Scientist: Which surface of the target, UPF0248 protein CO114_00780 from unclassified Euryarchaeota, does this antibody Fv cover?

Target sequence: MPTAKEVLNKIKWSKDIKKAEIWYLHRGAPNNTIVISGNDIVSLHHSFMELEGETMIPYHRLLKIFYDGKLVWERR

Starting design: VH: EVQLVQSGAEVKKPGSSVKVSCKASGGTFSRQDHNWVRQAPGQGLEWMGGIISALGKVNYAQKFQGRVTITADESTSTAYMELSSLRSEDTAVYFCARLGGVNSENHGIWGQGTMVTVSS VL: QSVLTQPPSASGTPGLRVTISCSGSSSNLRRALWNWYQHLPGTAPKLLIHSDDDRASGVPDRFSGSKSGTSASLAISGLQSEDEADYYCAAYKISTIYAVFGGGTKLTVL

The two are predicted to dock like this:
């Protein structure tokens, strides 16, 4: 099974990042979950994805990734 | 095929409240965005707010903050918008719509609109 | 917050190309996704373009969208009389559940 990082990199470089939707864990958010568009990603680093405002989300916080409306990765 | 079906037209007096429903059929509900957009006579489209019930997340346009309440009932696949302290300038057609997400199946799905007339 | 500015009107000649602009002034629009809607009175708006430049299902390829920064553009080539309508840009950001519509552009086909 591919990792979240591998799935995100495949979408970014081989598909269309605007069609990605990412759910990640965040304490204090409703249901401890934040959702973003792949278009919110500034850069994909080795251990984390970078969002606007120098926000760094480690890949281990990712819960689900959808591409073009289909679930393509989910944390066990 | 997903449809958004709204409740019927309403005539209201100033100072009262209105609650409009938007029932989704033929698809998923809880992960989808459900937004409320209105159009007053001779005016443009105006976003009022939206909800994604699976995330427990709601947001409102600043203009309506404090007067609008948007909720959802997952068991009936229905979103609601309640606008309080109605004024004559709230006379408009109110639409529910799926505006966002990256899912092509959800783009461009609008309810038929609900006319709300506020008059004394 | 943000305001999307469209020209209030535009006109075009049948068979030719017209472009409708949409510009925002807020930094929080920087990574929003842009949609374009065609709106005829008495009906719900019809989605033409979503995610900046993707045509909605069933929309002719003479409609195209583009984005640069916080500005977006709708182009209609091969203009037809049936294209006479109101056109709205909208920006949507799912991370904040935030949307804003432009003021609309009334397109006349002459």
């Amino acid at each position: 099974m591919p990792t979240a990082k591998e799935v995100l990199n495949k979408i970014k470089w081989s598909k269309d990042i605007k069609k990605a939707e990412i759910w990640y864990l965040h304490r204090g958010a409703p249901n401890n979950t934040i959702v973003i568009s792949g278009n919110d990603i500034v850069s994909l680093h080795h251990s984390f994805m970078e969002l606007e405002g120098e926000t760094m989300i480690p890949y281990h916080r990712l819960l689900k990734i959808f591409y073009d409306g289909k679930l393509v990765w989910e944390r066990r | 095929e997903v449809q958004l079906v709204q409740s019927g037209a309403e005539v209201k007096k100033p100072g009262s409240s209105v609650k409009v429903s938007c029932k989704a059929s033929g698809g998923t509900f809880s992960r989808q965005d459900h937004n409320w957009v209105r159009q007053a006579p001779g005016q443009g489209l105006e976003w009022m707010g939206g909800i994604i019930s699976a995330l427990g997340k709601v947001n409102y346009a600043q203009k309506f903050q404090g007067r609008v309440t948007i909720t959802a009932d997952e068991s009936t696949s229905t979103a609601y918008m309640e606008l309080s302290s109605l004024r004559s300038e709230d006379t408009a057609v109110y639409f529910c719509a799926r505006l966002g997400g990256v899912n092509s199946e959800n783009h461009g799905i609008w309810g038929q609109g609900t006319m709300v007339t506020v008059s004394s | 917050q943000s305001v999307l500015t469209q020209p209030p009107s535009a006109s075009g000649t049948p068979g030719l190309r017209v472009t409708i602009s949409c510009s925002g002034s807020s930094s929080n629009l920087r990574r929003a996704l842009w949609n374009w809607y065609q709106h005829l009175p008495g009906t719900a708006p019809k989605l033409l373009i979503h995610s900046d430049d993707d045509r909605a299902s069933g929309v002719p390829d003479r409609f195209s969208g583009s984005k640069s920064g916080t500005s977006a553009s709708l182009a209609i080539s091969g203009l037809q009389s049936e294209d006479e309508a109101d056109y709205y840009c909208a920006a949507y950001k799912i991370s904040t559940i935030y949307a804003v519509f432009g003021g609309g552009t009334k397109l006349t086909v002459l």

Colleague: It covers strands bearing aromatic and aliphatic side chains, bordered by charged and polar residues in helices and loops. Every structure and outcome here is a computer prediction, not a measurement. Binder residues carry H: or L: for heavy or light chain, target residues have no prefix, and numbering is sequential along each chain.

Scientist: In CDR-L1, L:Arg31 hydrogen-bonds to Asn39, rests against Asp40 and Val42, and forms a salt bridge with Glu52. How does L:Arg31Ile alter recognition?

Colleague: Predicted recognition worsens, and no reliable pose emerges. A branched hydrophobic residue may suit this polar edge poorly. The start remains our working design.

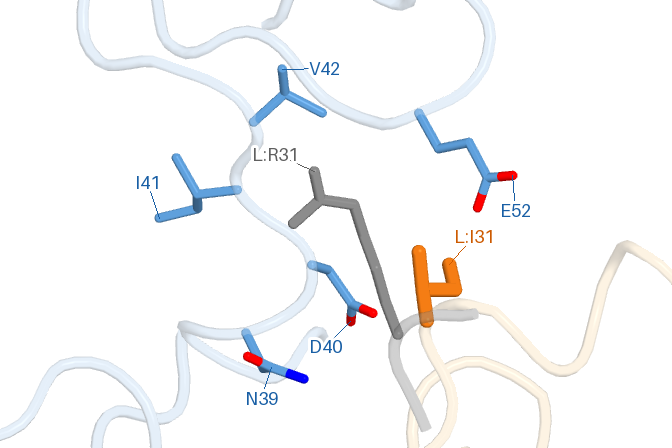
L:Arg31Ile near Asn39, Asp40, Val42 and Glu52, with the old side chain gray, the new one orange and target residues blue. Only one of the repeated predictions is pictured each time, with dashes for its possible hydrogen bonds; the discussion ignores those that don't recur across predictions.

Scientist: H:Asp33 in CDR-H1 has no stable target contact. Is H:Asp33Ile bad news?

Colleague: No, predicted binding is similar, so aspartate stays. Isoleucine finds no partner either, and L:Ile94 loses contact with Ile36 and Ser37.

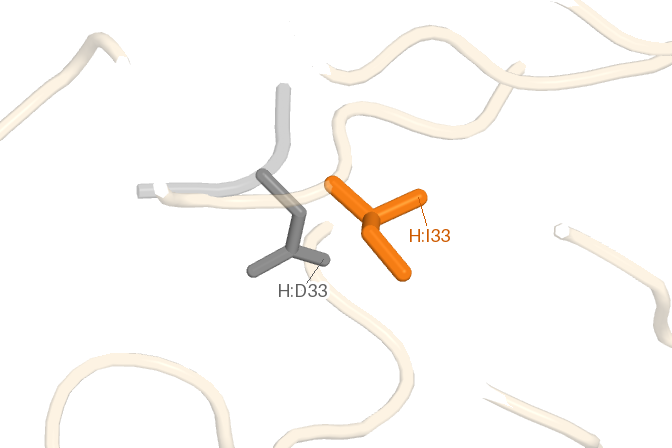
H:Asp33Ile, with no target residue close enough to draw.

Scientist: L:Ser95 in CDR-L3 lies against Ile36. I only have budget for improvements. Does L:Ser95Val qualify?

Colleague: It doesn't; predicted binding goes down. The pose is uncertain, but the site may need serine's small size or its hydroxyl.

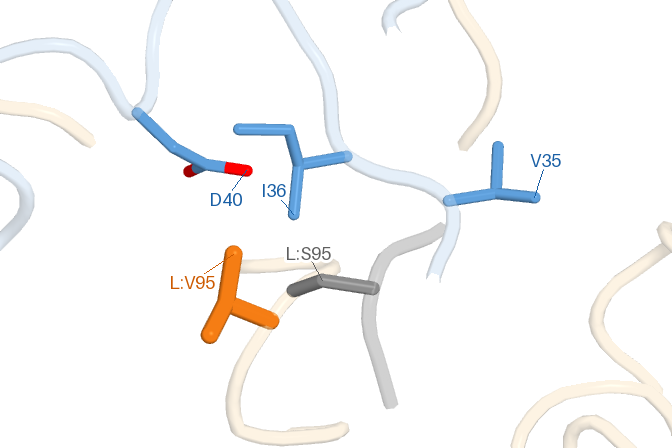
L:Ser95Val beside Val35, Ile36 and Asp40.

Scientist: L:Ala32 in CDR-L1 grazes Asn39. Can you tell me whether L:Ala32Gln improves or worsens binding?

Colleague: The prediction worsens, with no dependable placement of the binder. Glutamine may be too long here.

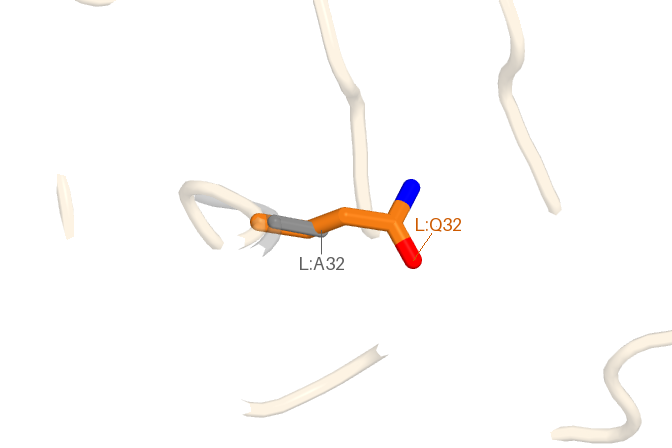
L:Ala32Gln, with no target residue within drawing range.

Scientist: Back to L:Arg31, with its bonds to Asn39 and Glu52. Does L:Arg31Gly weaken or strengthen binding?

Colleague: Neither; predicted binding is steady, and arginine stays. Glycine only brushes Asn39 and Asp40. Among other shifts, L:Asp54 trades an unfavorable neighbor, Asp16, for a salt bridge with Lys19, which may compensate. Losing arginine therefore cannot alone explain the isoleucine result.

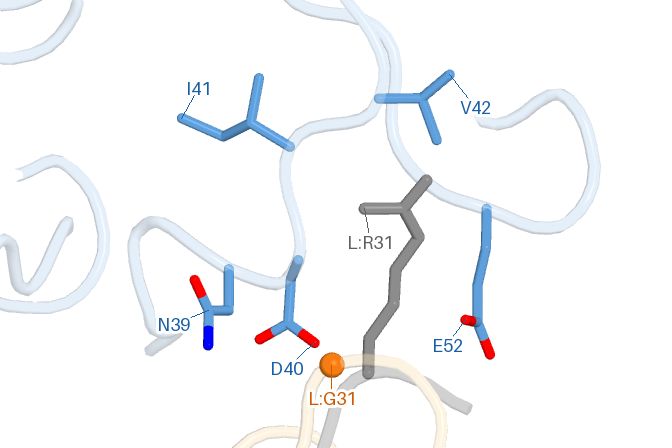
L:Arg31Gly with Asn39, Asp40, Val42 and Glu52.

Scientist: L:Lys93 in CDR-L3 also forms a salt bridge with Glu52. What does L:Lys93Asn do to recognition?

Colleague: Modelled recognition worsens, and the new contacts are unclear. Short, neutral asparagine probably cannot replace that charge pair.

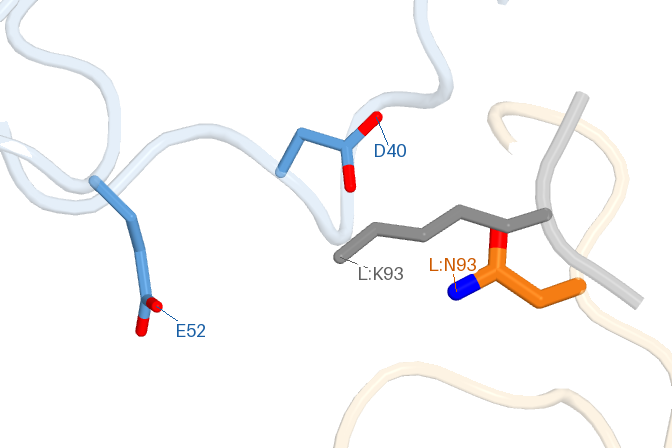
L:Lys93Asn near Asp40 and Glu52.

Scientist: This step combines H:Gly56Leu/L:Arg30Glu/L:Asp52Ser/L:Lys93Gly. H:Gly56 skims Pro30 and Asn31, L:Asp52 grazes Lys18, and L:Arg30 and L:Lys93 both pair with Glu52. Frankly, is it bad news?

Colleague: Yes, predicted binding suffers, without a trustworthy pose. Removing positive charges around Glu52 and adding a negative one is a plausible cause, but no single substitution can be blamed.

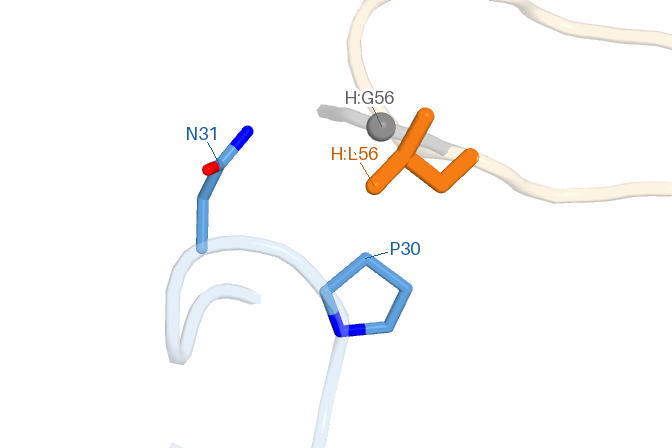
H:Gly56Leu beside Pro30 and Asn31.

Scientist: H:Val102 in CDR-H3 sits against Lys19, Ala20 and Glu21. L:Arg30 pairs with Glu52, L:Leu33 contacts Lys18 and Asn39, and L:Ser51 just reaches Lys18. Does H:Val102Ile/L:Arg30Thr/L:Leu33Gln/L:Ser51Asp earn a place in my budget?

Colleague: It doesn't; computed binding drops and the pose is unresolved. Losing the salt bridge or leucine's packing could matter, though the effects cannot be separated.

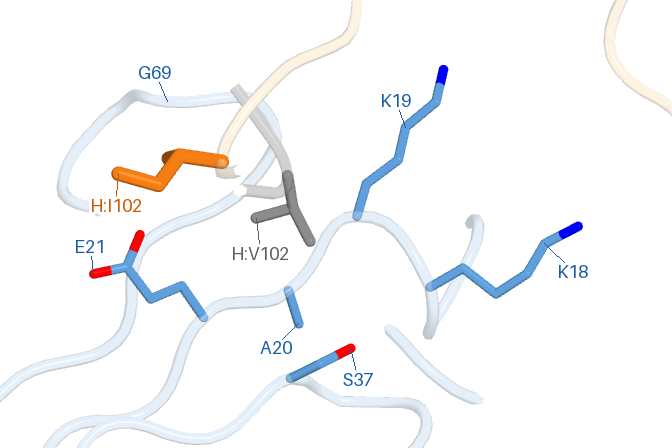
H:Val102Ile near Lys19, Ala20, Glu21 and Gly69.

Scientist: Returning to L:Ser95, against Ile36, does L:Ser95Asn improve or worsen binding?

Colleague: It worsens predicted binding and gives no reliable geometry. Both a polar and a hydrophobic replacement lose ground, suggesting that space is tight.

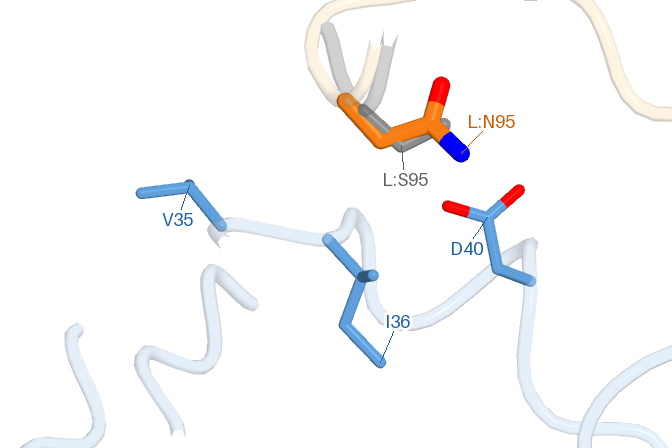
L:Ser95Asn with Val35, Ile36 and Asp40.

Scientist: H:Arg31 in CDR-H1 pairs with Glu21 and lies across Trp23 and Phe66. Does H:Arg31Asn weaken or strengthen binding?

Colleague: Neither; the prediction holds steady, so arginine stays. Asparagine keeps only Phe66, and H:Val102 and L:Ile94 lose some packing, while L:Asp54 gains a salt bridge with Lys19. The Glu21 pairing appears dispensable.

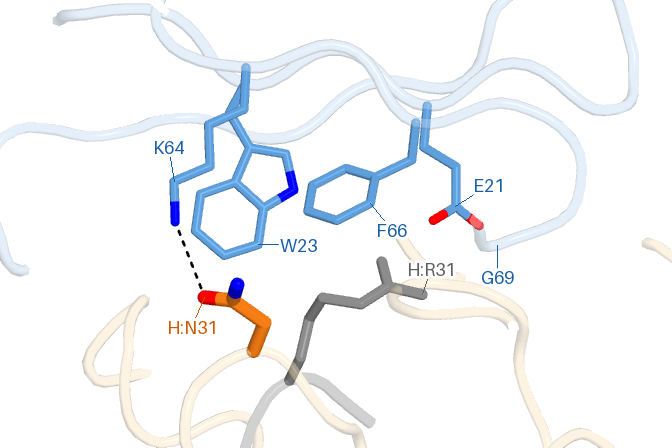
H:Arg31Asn near Glu21, Trp23 and Phe66.

Scientist: H:Gly56 in CDR-H2 lightly contacts Pro30 and Asn31. How does H:Gly56Ala alter recognition?

Colleague: Predicted recognition is essentially unchanged. Alanine makes no lasting contact, so its methyl probably adds little.

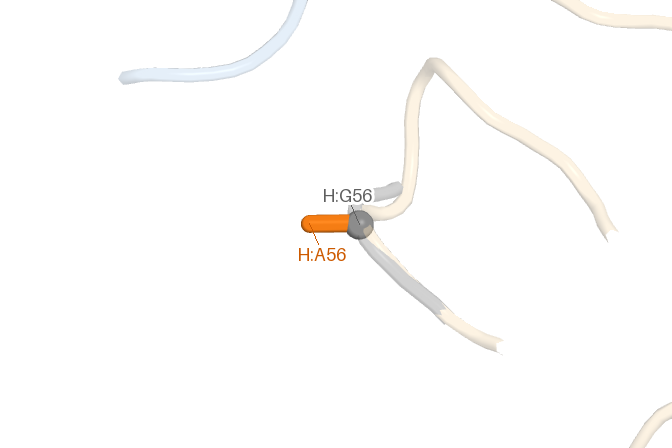
H:Gly56Ala, with the old binder laid onto the new pose and no target residue close enough to draw.

Scientist: And L:Ala32, at the fringe of Asn39: is L:Ala32Asn bad news?

Colleague: No, the prediction is neutral. Asparagine still grazes Asn39, L:Lys93 gains a salt bridge with Asp40, and H:Val102 loses Ala20. This amide may fit better than the longer glutamine. The working design is still the starting one.

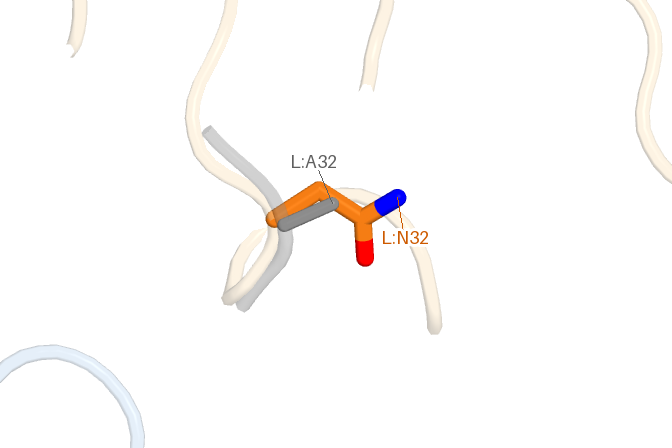
L:Ala32Asn, with no target residue near enough to show.

Scientist: H:Val102 contacts Lys19, Ala20 and Glu21. Does H:Val102Ser qualify for my budget?

Colleague: It qualifies; predicted binding goes up, and it enters the working design. Serine keeps the Glu21 contact and hydrogen-bonds to the backbone of Gly69. A small polar residue may suit these charged surroundings better.

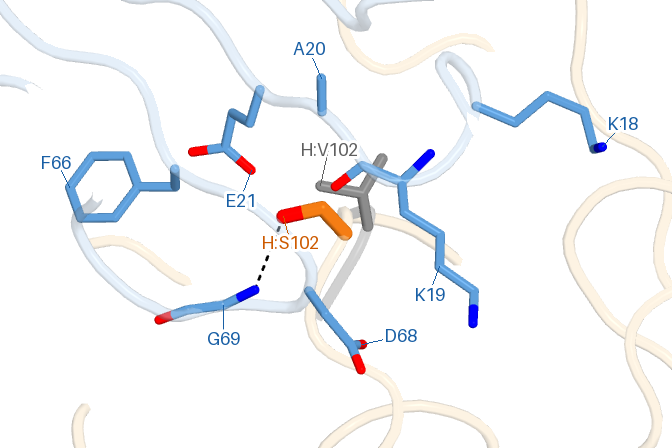
H:Val102Ser among Lys19, Ala20, Glu21 and Gly69.

Scientist: L:Leu33 in CDR-L1 leans on Lys18 and Asn39. Does adding L:Leu33Val improve or worsen binding?

Colleague: It worsens the prediction, so leucine stays. The pose is uncertain, but valine may be too short to reach those partners.

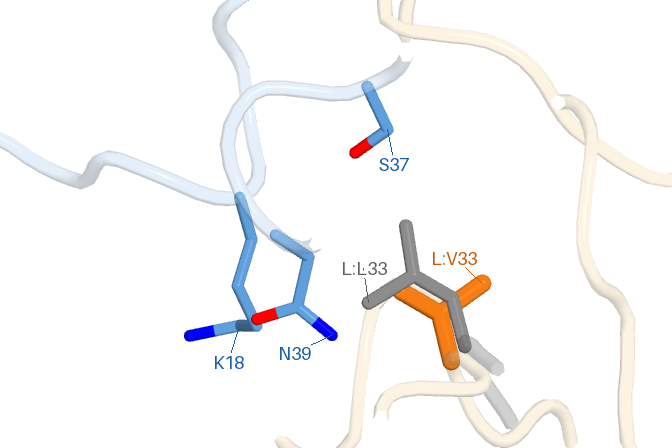
L:Leu33Val near Lys18, Ser37 and Asn39.

Scientist: H:Leu55 in CDR-H2 covers Trp23, Thr33 and Val35 on the strands. Does H:Leu55Val weaken or strengthen binding?

Colleague: It greatly strengthens predicted binding and joins the working design. Valine keeps the same partners, and neighboring H:Ala54 now meets Trp23. The shorter side chain probably lets the loop settle closer to this hydrophobic patch.

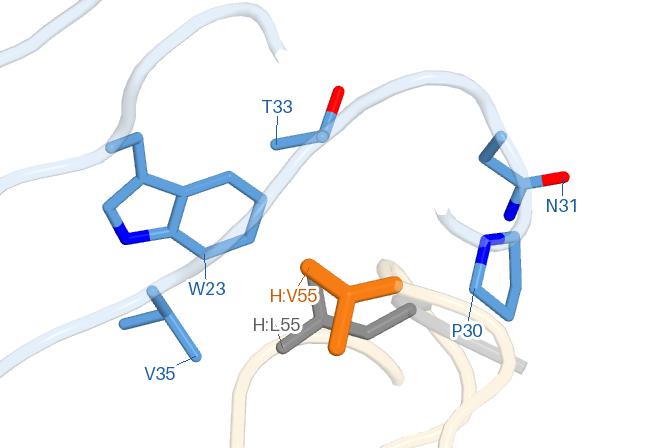
H:Leu55Val with Trp23, Thr33 and Val35.

Scientist: Now H:Gly101 brushes Glu21, H:Asn103 contacts Gly69, L:Asp54 rests on Lys19, and L:Ile94 spans Val35, Ile36 and Ser37. How does H:Gly101Ile/H:Asn103Ser/L:Asp54Ser/L:Ile94Leu alter recognition?

Colleague: Predicted recognition improves, and all four are carried forward. H:Ile101 skims Lys19, Glu21 and Gly69, H:Ser103 keeps Gly69, and L:Ser54 grazes Asp16 and Lys19. L:Leu94 lies against Glu21 and Val35, while L:Arg30 adds packing against Glu52. Better fit or less negative charge near Asp16 could help, but this step isolates neither.

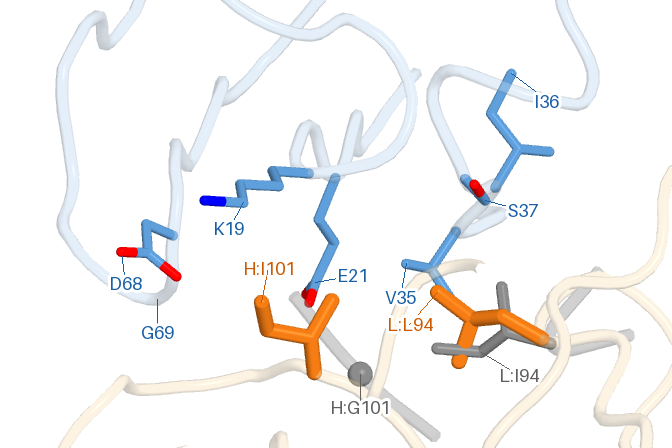
L:Ile94Leu and H:Gly101Ile near Lys19, Glu21, Val35 and Gly69.

Scientist: L:Asp52 in CDR-L2 now sits against Lys18. Is L:Asp52Arg bad news?

Colleague: Yes, predicted binding suffers badly, so aspartate stays. Arginine still touches Lys18, and L:Lys93 even gains a salt bridge with Asp40, so the contacts alone don't explain it. Reversing the charge beside positive Lys18 is the likely cost.

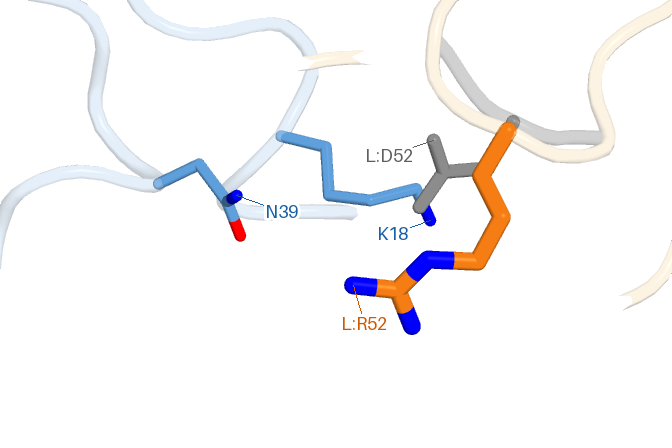
L:Asp52Arg beside Lys18 and Asn39.

Scientist: Which design comes out best overall?

Colleague: The one carrying H:Leu55Val/H:Gly101Ile/H:Val102Ser/H:Asn103Ser/L:Asp54Ser/L:Ile94Leu. Its predicted binding is far better than the start's, and its interface is modelled with confidence.

Final design: VH: EVQLVQSGAEVKKPGSSVKVSCKASGGTFSRQDHNWVRQAPGQGLEWMGGIISAVGKVNYAQKFQGRVTITADESTSTAYMELSSLRSEDTAVYFCARLGISSSENHGIWGQGTMVTVSS VL: QSVLTQPPSASGTPGLRVTISCSGSSSNLRRALWNWYQHLPGTAPKLLIHSDDSRASGVPDRFSGSKSGTSASLAISGLQSEDEADYYCAAYKLSTIYAVFGGGTKLTVL

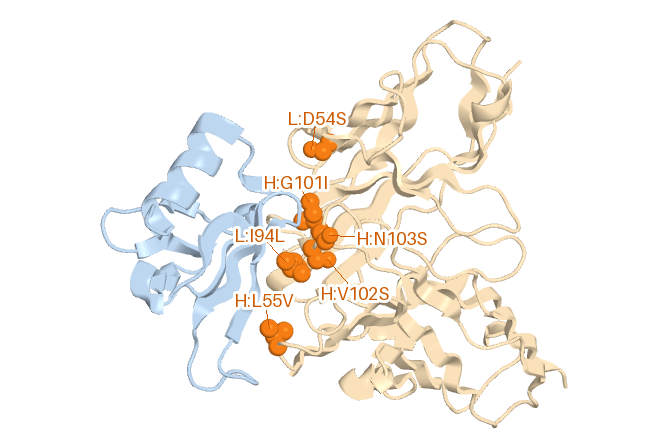
The whole final complex, with the target pale blue, the binder pale orange and side chains that differ from the start as orange spheres.

Scientist: So what does this target want from a binder?

Colleague: The predictions favor compact hydrophobic residues on the strands: H:Val55 over Trp23, Thr33 and Val35, with H:Ala54 alongside. Near Glu21 and Gly69 they favor small, polar H:Ser102, although its hydrogen bond does not persist in the final model. H:Ile101, H:Ser103, L:Ser54 and L:Leu94 are supported only as a group.

Around that patch, they favor complementary charges: L:Lys93 and probably L:Arg30 facing Glu52, and L:Asp52 and L:Asp53 facing Lys18. H:Arg31 and L:Arg31 make broad contacts, yet each tolerates a particular smaller replacement.

They argue against arginine at L:52, isoleucine at L:31, glutamine at L:32, neutralizing L:Lys93, shortening L:Leu33 and enlarging L:Ser95.